# Mutating an antibody against chorismate mutase

The target is chorismate mutase from a Spirochaetales bacterium, an enzyme of aromatic amino acid biosynthesis.

Target sequence: MESRVVAIRGAIQIAEDSCTAIGEATGRLFHAICMANTLLEEEMISIMFSLTPDLKSMNPATALRRNYPSIMVPLFCTQEAVIEGMLPRTIRVIIHCYSTREEIKHIYLDGAATLRRDLENNYS

The binder is an antibody Fv, its heavy and light chains each numbered sequentially.

Starting design: VH: QVHLVQSGAEVKEPGSSVTVSCKASGGSFRTSYVSWVRQAPGQGLEWMGGIIIIFGSTTSAQRFQGRVTFTADESTTTVYMDLSSLRSDDTAVYYCARLELELLGNRVIPLRGSLESWGQGTLVTVSS VL: EIVMTQSPATLSLSSGERATLSCRASRSLLFQLAWYQQKPGQAPRLLIYDISKRATGFSARFAGSGSGTEFTLTISSLQSEDSAIYYCQQFLVGRPSTFGQGTKVEIK

Computed backbone of the complex, before any changes:
Amino acid sequence: MESRVVAIRGAIQIAEDSCTAIGEATGRLFHAICMANTLLEEEMISIMFSLTPDLKSMNPATALRRNYPSIMVPLFCTQEAVIEGMLPRTIRVIIHCYSTREEIKHIYLDGAATLRRDLENNYS
Amino acid sequence: QVHLVQSGAEVKEPGSSVTVSCKASGGSFRTSYVSWVRQAPGQGLEWMGGIIIIFGSTTSAQRFQGRVTFTADESTTTVYMDLSSLRSDDTAVYYCARLELELLGNRVIPLRGSLESWGQGTLVTVSS
Amino acid sequence: EIVMTQSPATLSLSSGERATLSCRASRSLLFQLAWYQQKPGQAPRLLIYDISKRATGFSARFAGSGSGTEFTLTISSLQSEDSAIYYCQQFLVGRPSTFGQGTKVEIK
């Protein structure tokens, strides 16, 4: 099968705005995405994070680079717009990558799982 | 606590096939990844392939493609490795090894990044 | 295929010395690097996963480190029970995996 560009999404909600919490959550989210999608760094094009405005203590891109000092994939982070009813204290990510696989697994952890409840009960 | 018990030693003729079984007890069988690793006498570890049981999907090392098949039987919680067209350099101890997968909603992801439980090994001798 | 190369082939040290085992990958790895200990006549035993996370039952004398293509297992004070062959492995569920050829650690 020819390689194509795909986008893999993920999110995690955290309890507090601290460097430790953001660092640990970013690591958990990235690890889960890579394991569930069997990603190799050489397949990745870019990693783009966003933070809800109530998260200010640390840049998730910095946290990821600290966990993987040799990472060469371009990293970027932005702040989410303030929207009424938005889920608070949330880190989101999109990873663009090359893939020959048909199935893409988006990963939603902790409180962010409420964004995609349709995924919780589908085993078929 | 997961426990893996493998079938007994076998002596085989060149050109024949062998099936090694690996019975799992403890843990969740369906949410397991089982890998097969062999070790020829005096040699290092060689990864052969594995199976994600809940999906039935398999991966094998290129040198074994066409000769190896991995299957699982949920009713007996047993995984099988079938190796065909045996030759003398297939003489080795064959191990099964397991990794628990975590359920995350309707998705399955590895709980750890590596093989935490190993069977006792099965010696397969292919007579020259 | 990702080739894993270990050095040295054999490491002969006295009890109490610090052992340093090297593992090099032919391609950059993120976190899918593990170490195993194997004693004669036994199955391999998981020692380190995700580069630096120690498996249950191993003392803090064992430490894994590294990134990219270069990884290290350190045993800070060798004990007689540490005499074994140590293997590194690159492993990601659903993809082909490879082991290094092993490093034998001997206590003089």

The target's site includes a helix spanning Phe30 to Ala36, the following stretch through acidic Glu41 to Glu43, a loop from Tyr68 to Ile71, and a strand from Ile107 to Leu109.

Nothing here is measured in a lab: every structure and outcome is a computed prediction. Each mutant is made from, and compared with, the best design so far, called the template.

## Light L30Y

Problem: How should L30Y rank against the template in predicted binding?

Solution: Far below it. Light Leu30, in CDR-L1, nestles among the target's Phe30, Glu41, Tyr68 and Ile71. With tyrosine, no reliable complex is predicted, perhaps because this largely hydrophobic patch cannot accommodate a bigger, polar-tipped ring.

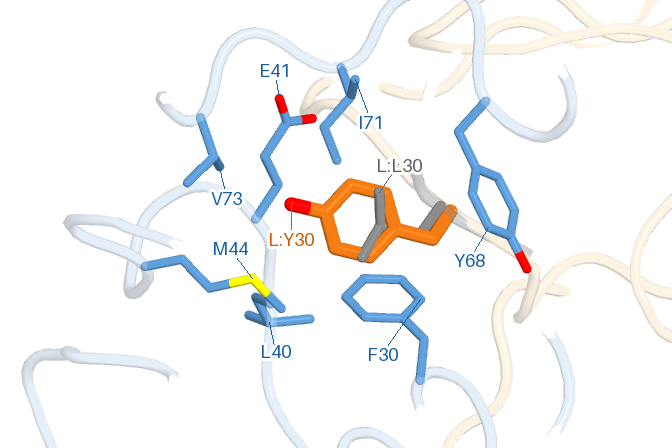
Light L30Y near target Phe30, Glu41, Tyr68 and Ile71, with the old side chain gray, the new one orange and target residues blue. Here and below, any dashes link polar atoms that lie close in one sampled model; the discussion ignores those that don't recur across predictions.

## Light R95T

Problem: If we introduce R95T, should we expect improvement?

Solution: No, expect a steep decline. Light Arg95, in CDR-L3, forms a salt bridge with target Glu43, hydrogen-bonds to Thr38's backbone and lies against Thr38 and Leu40. The mutant's placement is uncertain; threonine probably lacks the necessary reach and charge.

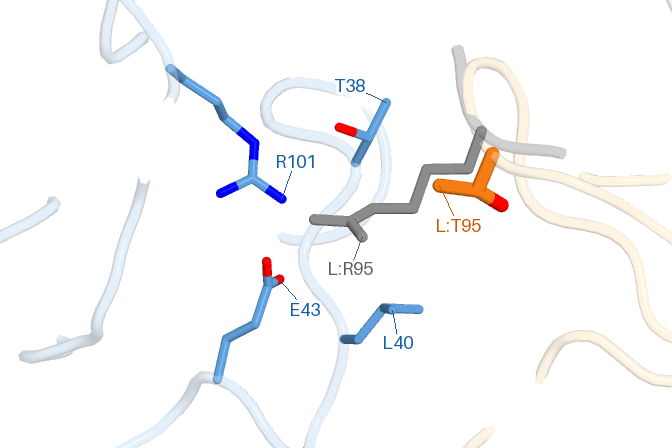
Light R95T near target Thr38, Leu40 and Glu43.

## Light S28G

Problem: Is S28G predicted to bind more tightly than the template?

Solution: No, about as tightly. Light Ser28, in CDR-L1, only grazes target Glu41, and glycine makes no lasting contact. That touch apparently contributes little, and the template stays.

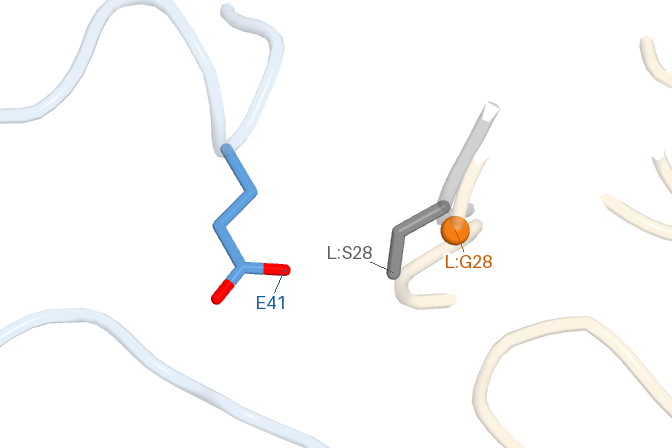
Light S28G near target Glu41.

## Heavy R112F

Problem: Any predicted binding benefit from R112F?

Solution: None, it is a liability. Heavy Arg112, in CDR-H3, brushes target Met35, whereas phenylalanine finds no steady partner. Light Asp50 loses its hydrogen bond to target His31, and light Gly68's backbone gains one to target Ser70. The cost may lie in this wider shift.

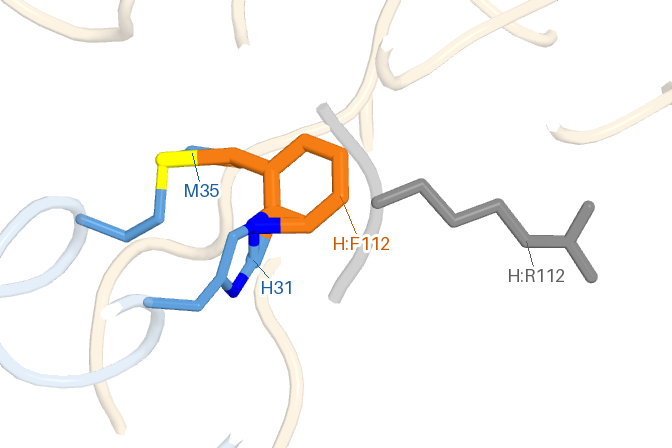
Heavy R112F near target His31 and Met35, with the old binder overlaid on the new pose.

## Light D50N

Problem: Where should D50N rank in predicted binding?

Solution: Above the template, which it replaces. Light Asp50, in CDR-L2, hydrogen-bonds to target His31; the similarly sized but neutral asparagine only skims it. Heavy Leu111's backbone now bonds to His31, and heavy Ile109 meets target Met35. Releasing the histidine may let CDR-H3 settle better against the helix.

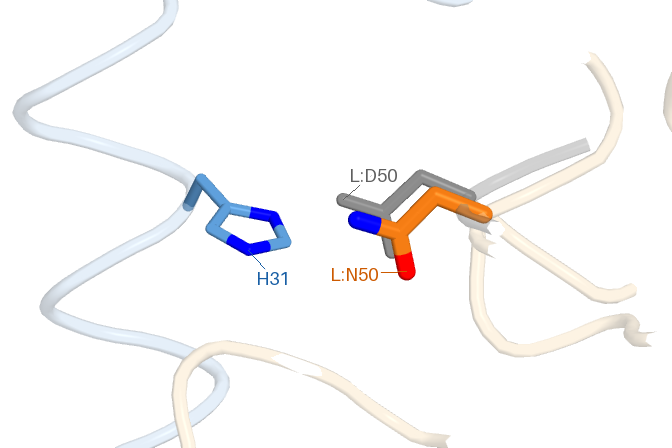
Light D50N near target His31.

## Heavy L104T/R112P

Problem: Should we expect L104T/R112P to improve the binder?

Solution: No, expect a large decline. In CDR-H3, heavy Leu104 rests against target Leu109, which threonine hardly reaches, and heavy Pro112 loses arginine's faint touch on target Met35.

Heavy Leu111 gives up its bond to target His31 and its contact with Ala32, while heavy Ile109 moves from Met35 to Ala32. Heavy Phe55 gains contact with target Tyr123. The loop seems unsettled, but neither mutation can be blamed alone.

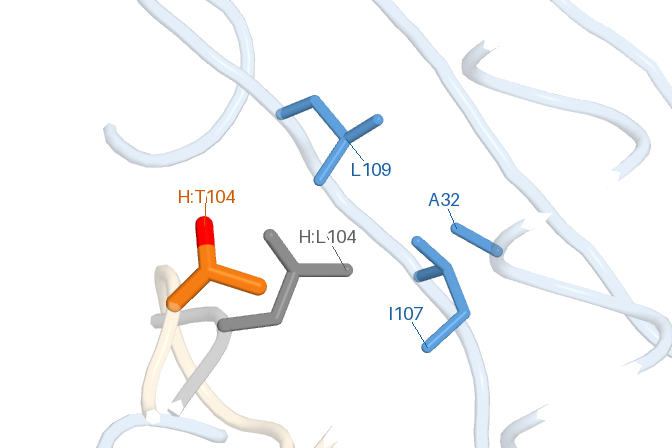
Heavy L104T near target Ala32, Ile107 and Leu109.

## Heavy L104Q/P110G

Problem: Does L104Q/P110G bind more tightly in the prediction?

Solution: Yes, and it becomes the template. Heavy Gln104 trades leucine's contact with target Leu109 for a hydrogen bond to the backbone of target Tyr108. Heavy Gly110 only brushes target His31 and Met35, where proline sat against Met35.

Heavy Val108 gains a backbone-to-backbone hydrogen bond with target Ala36, heavy Leu111 takes over Met35, and heavy Ile109 shifts to Ala32. Heavy Asn106 lets go of target Leu119. Glutamine's long polar arm and glycine's flexibility may both help, but their effects are not separated.

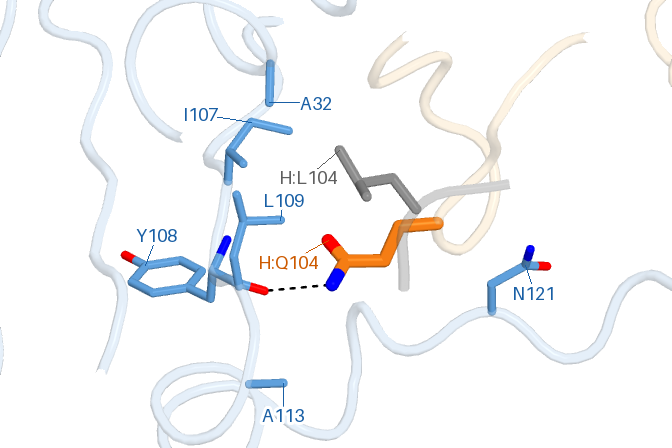
Heavy L104Q near target Ile107, Tyr108 and Leu109.

## Heavy R107Y

Problem: Does R107Y bring a predicted binding benefit?

Solution: No benefit, no harm, so the template stays. Heavy Arg107, in CDR-H3, contacts target Ala36, Lys105, Ile107 and Leu119 and hydrogen-bonds to His106's backbone. Tyrosine keeps only Lys105 and Ile107. Removing a positive charge beside that lysine may offset the losses.

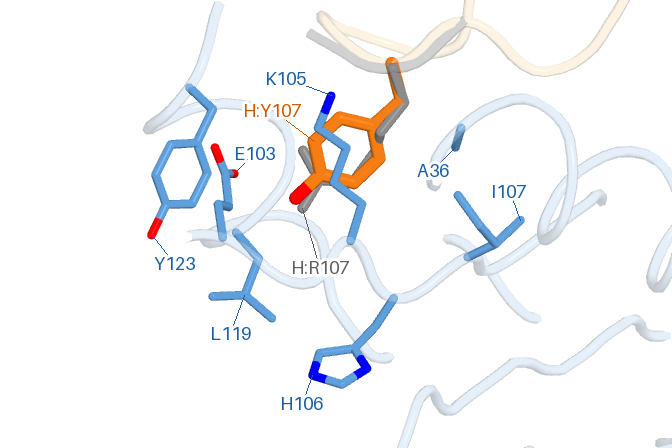
Heavy R107Y near target Lys105, His106 and Ile107.

## Heavy Q104W, light N50Q/R95N

Problem: How should this mutant's predicted binding compare with the template's?

Solution: It falls far below. The mutations replace heavy Gln104, bonded to target Tyr108; light Asn50, grazing His31; and light Arg95, paired with Glu43. No dependable binding arrangement emerges. Given R95T, losing the arginine could suffice, though the other mutations may contribute.

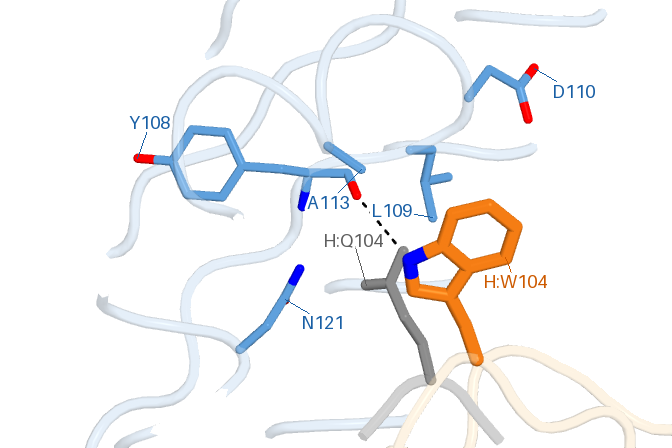
Heavy Q104W near target Tyr108 and Leu109.

## Heavy I53P/R107Y/G113A

Problem: If we introduce I53P/R107Y/G113A, should the binder improve?

Solution: Yes, improvement is expected, and this becomes the template. Heavy Tyr107 again keeps just target Lys105 and Ile107 from arginine's contacts. Heavy positions 53 (CDR-H2) and 113 (CDR-H3) have no steady target contact before or after, so contacts do not explain the gain.

Since R107Y alone is neutral, the benefit probably involves one or both of the other mutations. Proline and alanine might usefully stiffen their loops.

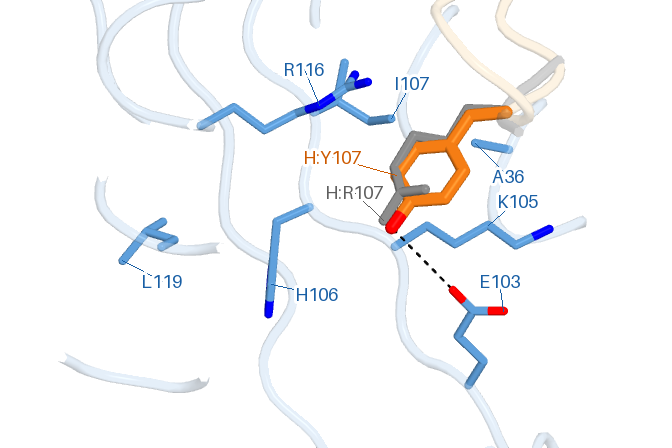
Heavy R107Y near target Lys105 and Ile107.

## Heavy Q104S

Problem: Is Q104S modelled to bind more tightly?

Solution: No, less tightly. Heavy Ser104 hydrogen-bonds to target Arg116 in place of glutamine's bond to the Tyr108 backbone, which serine is probably too short to reach. Light Arg95 no longer sits close to the like-charged target Arg101, but any relief fails to compensate.

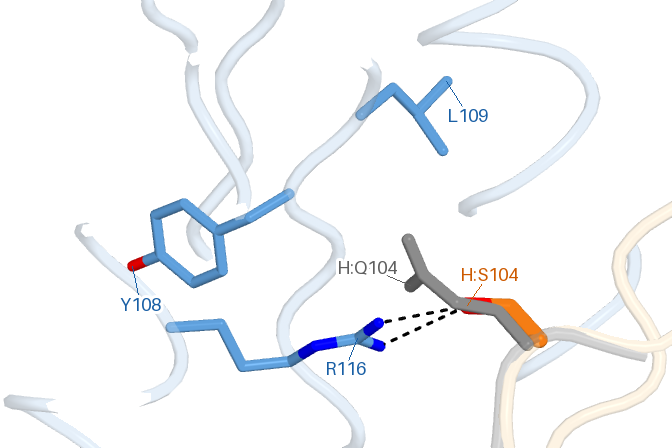
Heavy Q104S near target Tyr108 and Arg116.

## Heavy Y107F, light R95P

Problem: Any predicted gain from Y107F/R95P?

Solution: None, it is a severe liability. Heavy Phe107 keeps target Lys105 and Ile107 and adds Ala36. Light Pro95 merely lies against target Thr38, without arginine's hydrogen bond, Glu43 salt bridge or Leu40 contact. Those losses are the likelier cause, although neither mutation is tested alone.

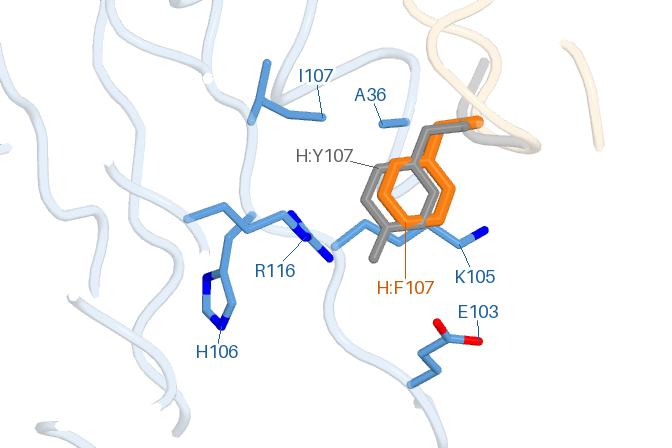
Heavy Y107F near target Ala36, Lys105 and Ile107.

## Heavy G105I

Problem: How should G105I rank in predicted binding?

Solution: Far below the template. Heavy Gly105, in CDR-H3, has no steady target contact, and isoleucine only grazes target Arg116. Yet heavy Gln104 and Val108 lose their hydrogen bonds to target Tyr108 and Ala36, and heavy Leu111 leaves Met35.

New contacts, heavy Tyr107 with Ala36 and heavy Ile109 with Met35, do not make up for this. Glycine probably permits a loop shape that bulky, branched isoleucine disfavors.

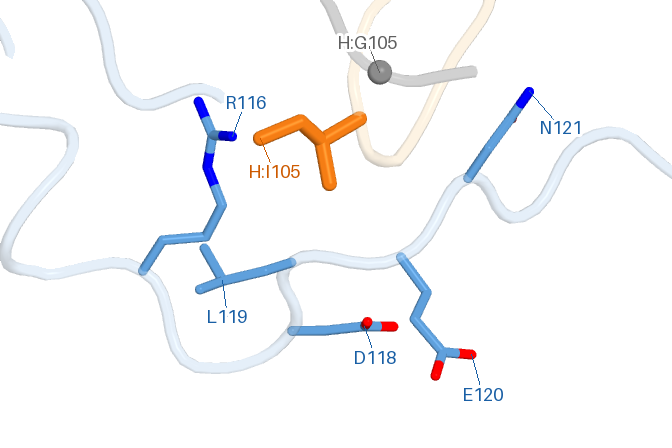
Heavy G105I near target Arg116 and Leu119.

## Light R95G

Problem: Should we expect improvement from R95G?

Solution: No, expect a sharp decline. Glycine removes the side chain that engages target Thr38, Leu40 and Glu43, and the binder cannot be placed reliably. Arginine's interactions seem to outweigh any repulsion from nearby target Arg101.

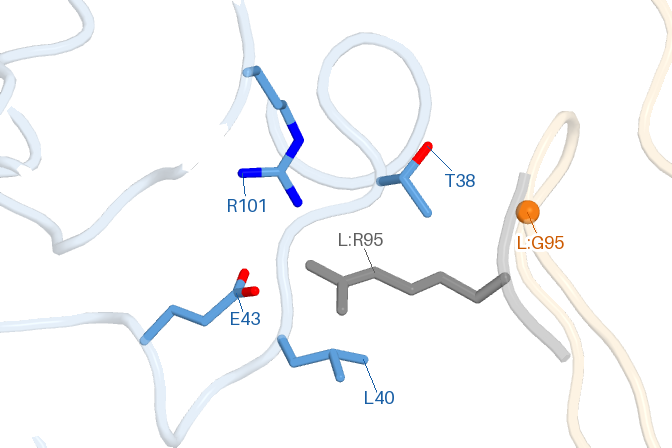
Light R95G near target Thr38, Leu40, Glu43 and Arg101.

## The final design

The best design carries light D50N and heavy I53P/L104Q/R107Y/P110G/G113A. Its predicted binding ranks far above the starting design's, and its interface is modelled with confidence.

Final design: VH: QVHLVQSGAEVKEPGSSVTVSCKASGGSFRTSYVSWVRQAPGQGLEWMGGIIPIFGSTTSAQRFQGRVTFTADESTTTVYMDLSSLRSDDTAVYYCARLELELQGNYVIGLRASLESWGQGTLVTVSS VL: EIVMTQSPATLSLSSGERATLSCRASRSLLFQLAWYQQKPGQAPRLLIYNISKRATGFSARFAGSGSGTEFTLTISSLQSEDSAIYYCQQFLVGRPSTFGQGTKVEIK

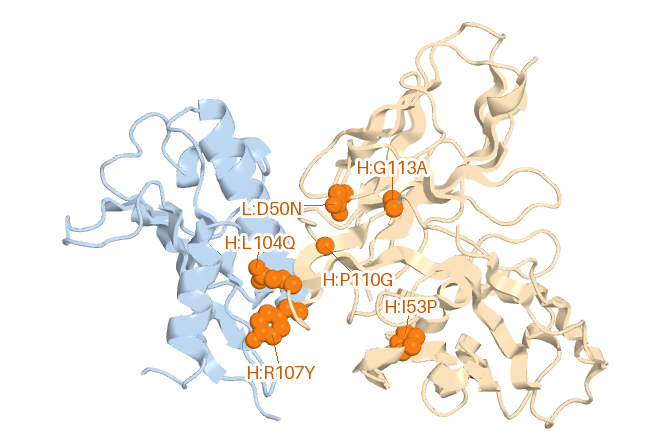
The final complex, target pale blue and binder pale orange, with side chains that differ from the start as orange spheres.

## What this target wants

On the light chain, the predictions favor a long, positive side chain at 95 for target Glu43 and Thr38, a compact hydrophobe at 30 for the patch around target Phe30 and Tyr68, and neutral asparagine over aspartate at 50. Light Phe31 and Leu92 cover the helix around target Met35, and light Arg27 pairs with target Glu42, though these three are untested.

On the heavy chain, they favor a polar side chain at 104 long enough to reach target Tyr108's backbone, with glycine at 105. The preferred loop also has Gly110, bonds Val108's backbone to target Ala36, and lays hydrophobic Ile109 and Leu111 against target Ala32 and Met35. Position 107 accepts arginine or tyrosine, while Pro53 and Ala113 are supported only in combination with Tyr107.

The predictions argue against replacing light Arg95 with a short, uncharged residue, and against tyrosine at light 30, serine at heavy 104, isoleucine at heavy 105 or phenylalanine at heavy 112. Even residues that scarcely meet the target deserve care, since they may shape the loop that does.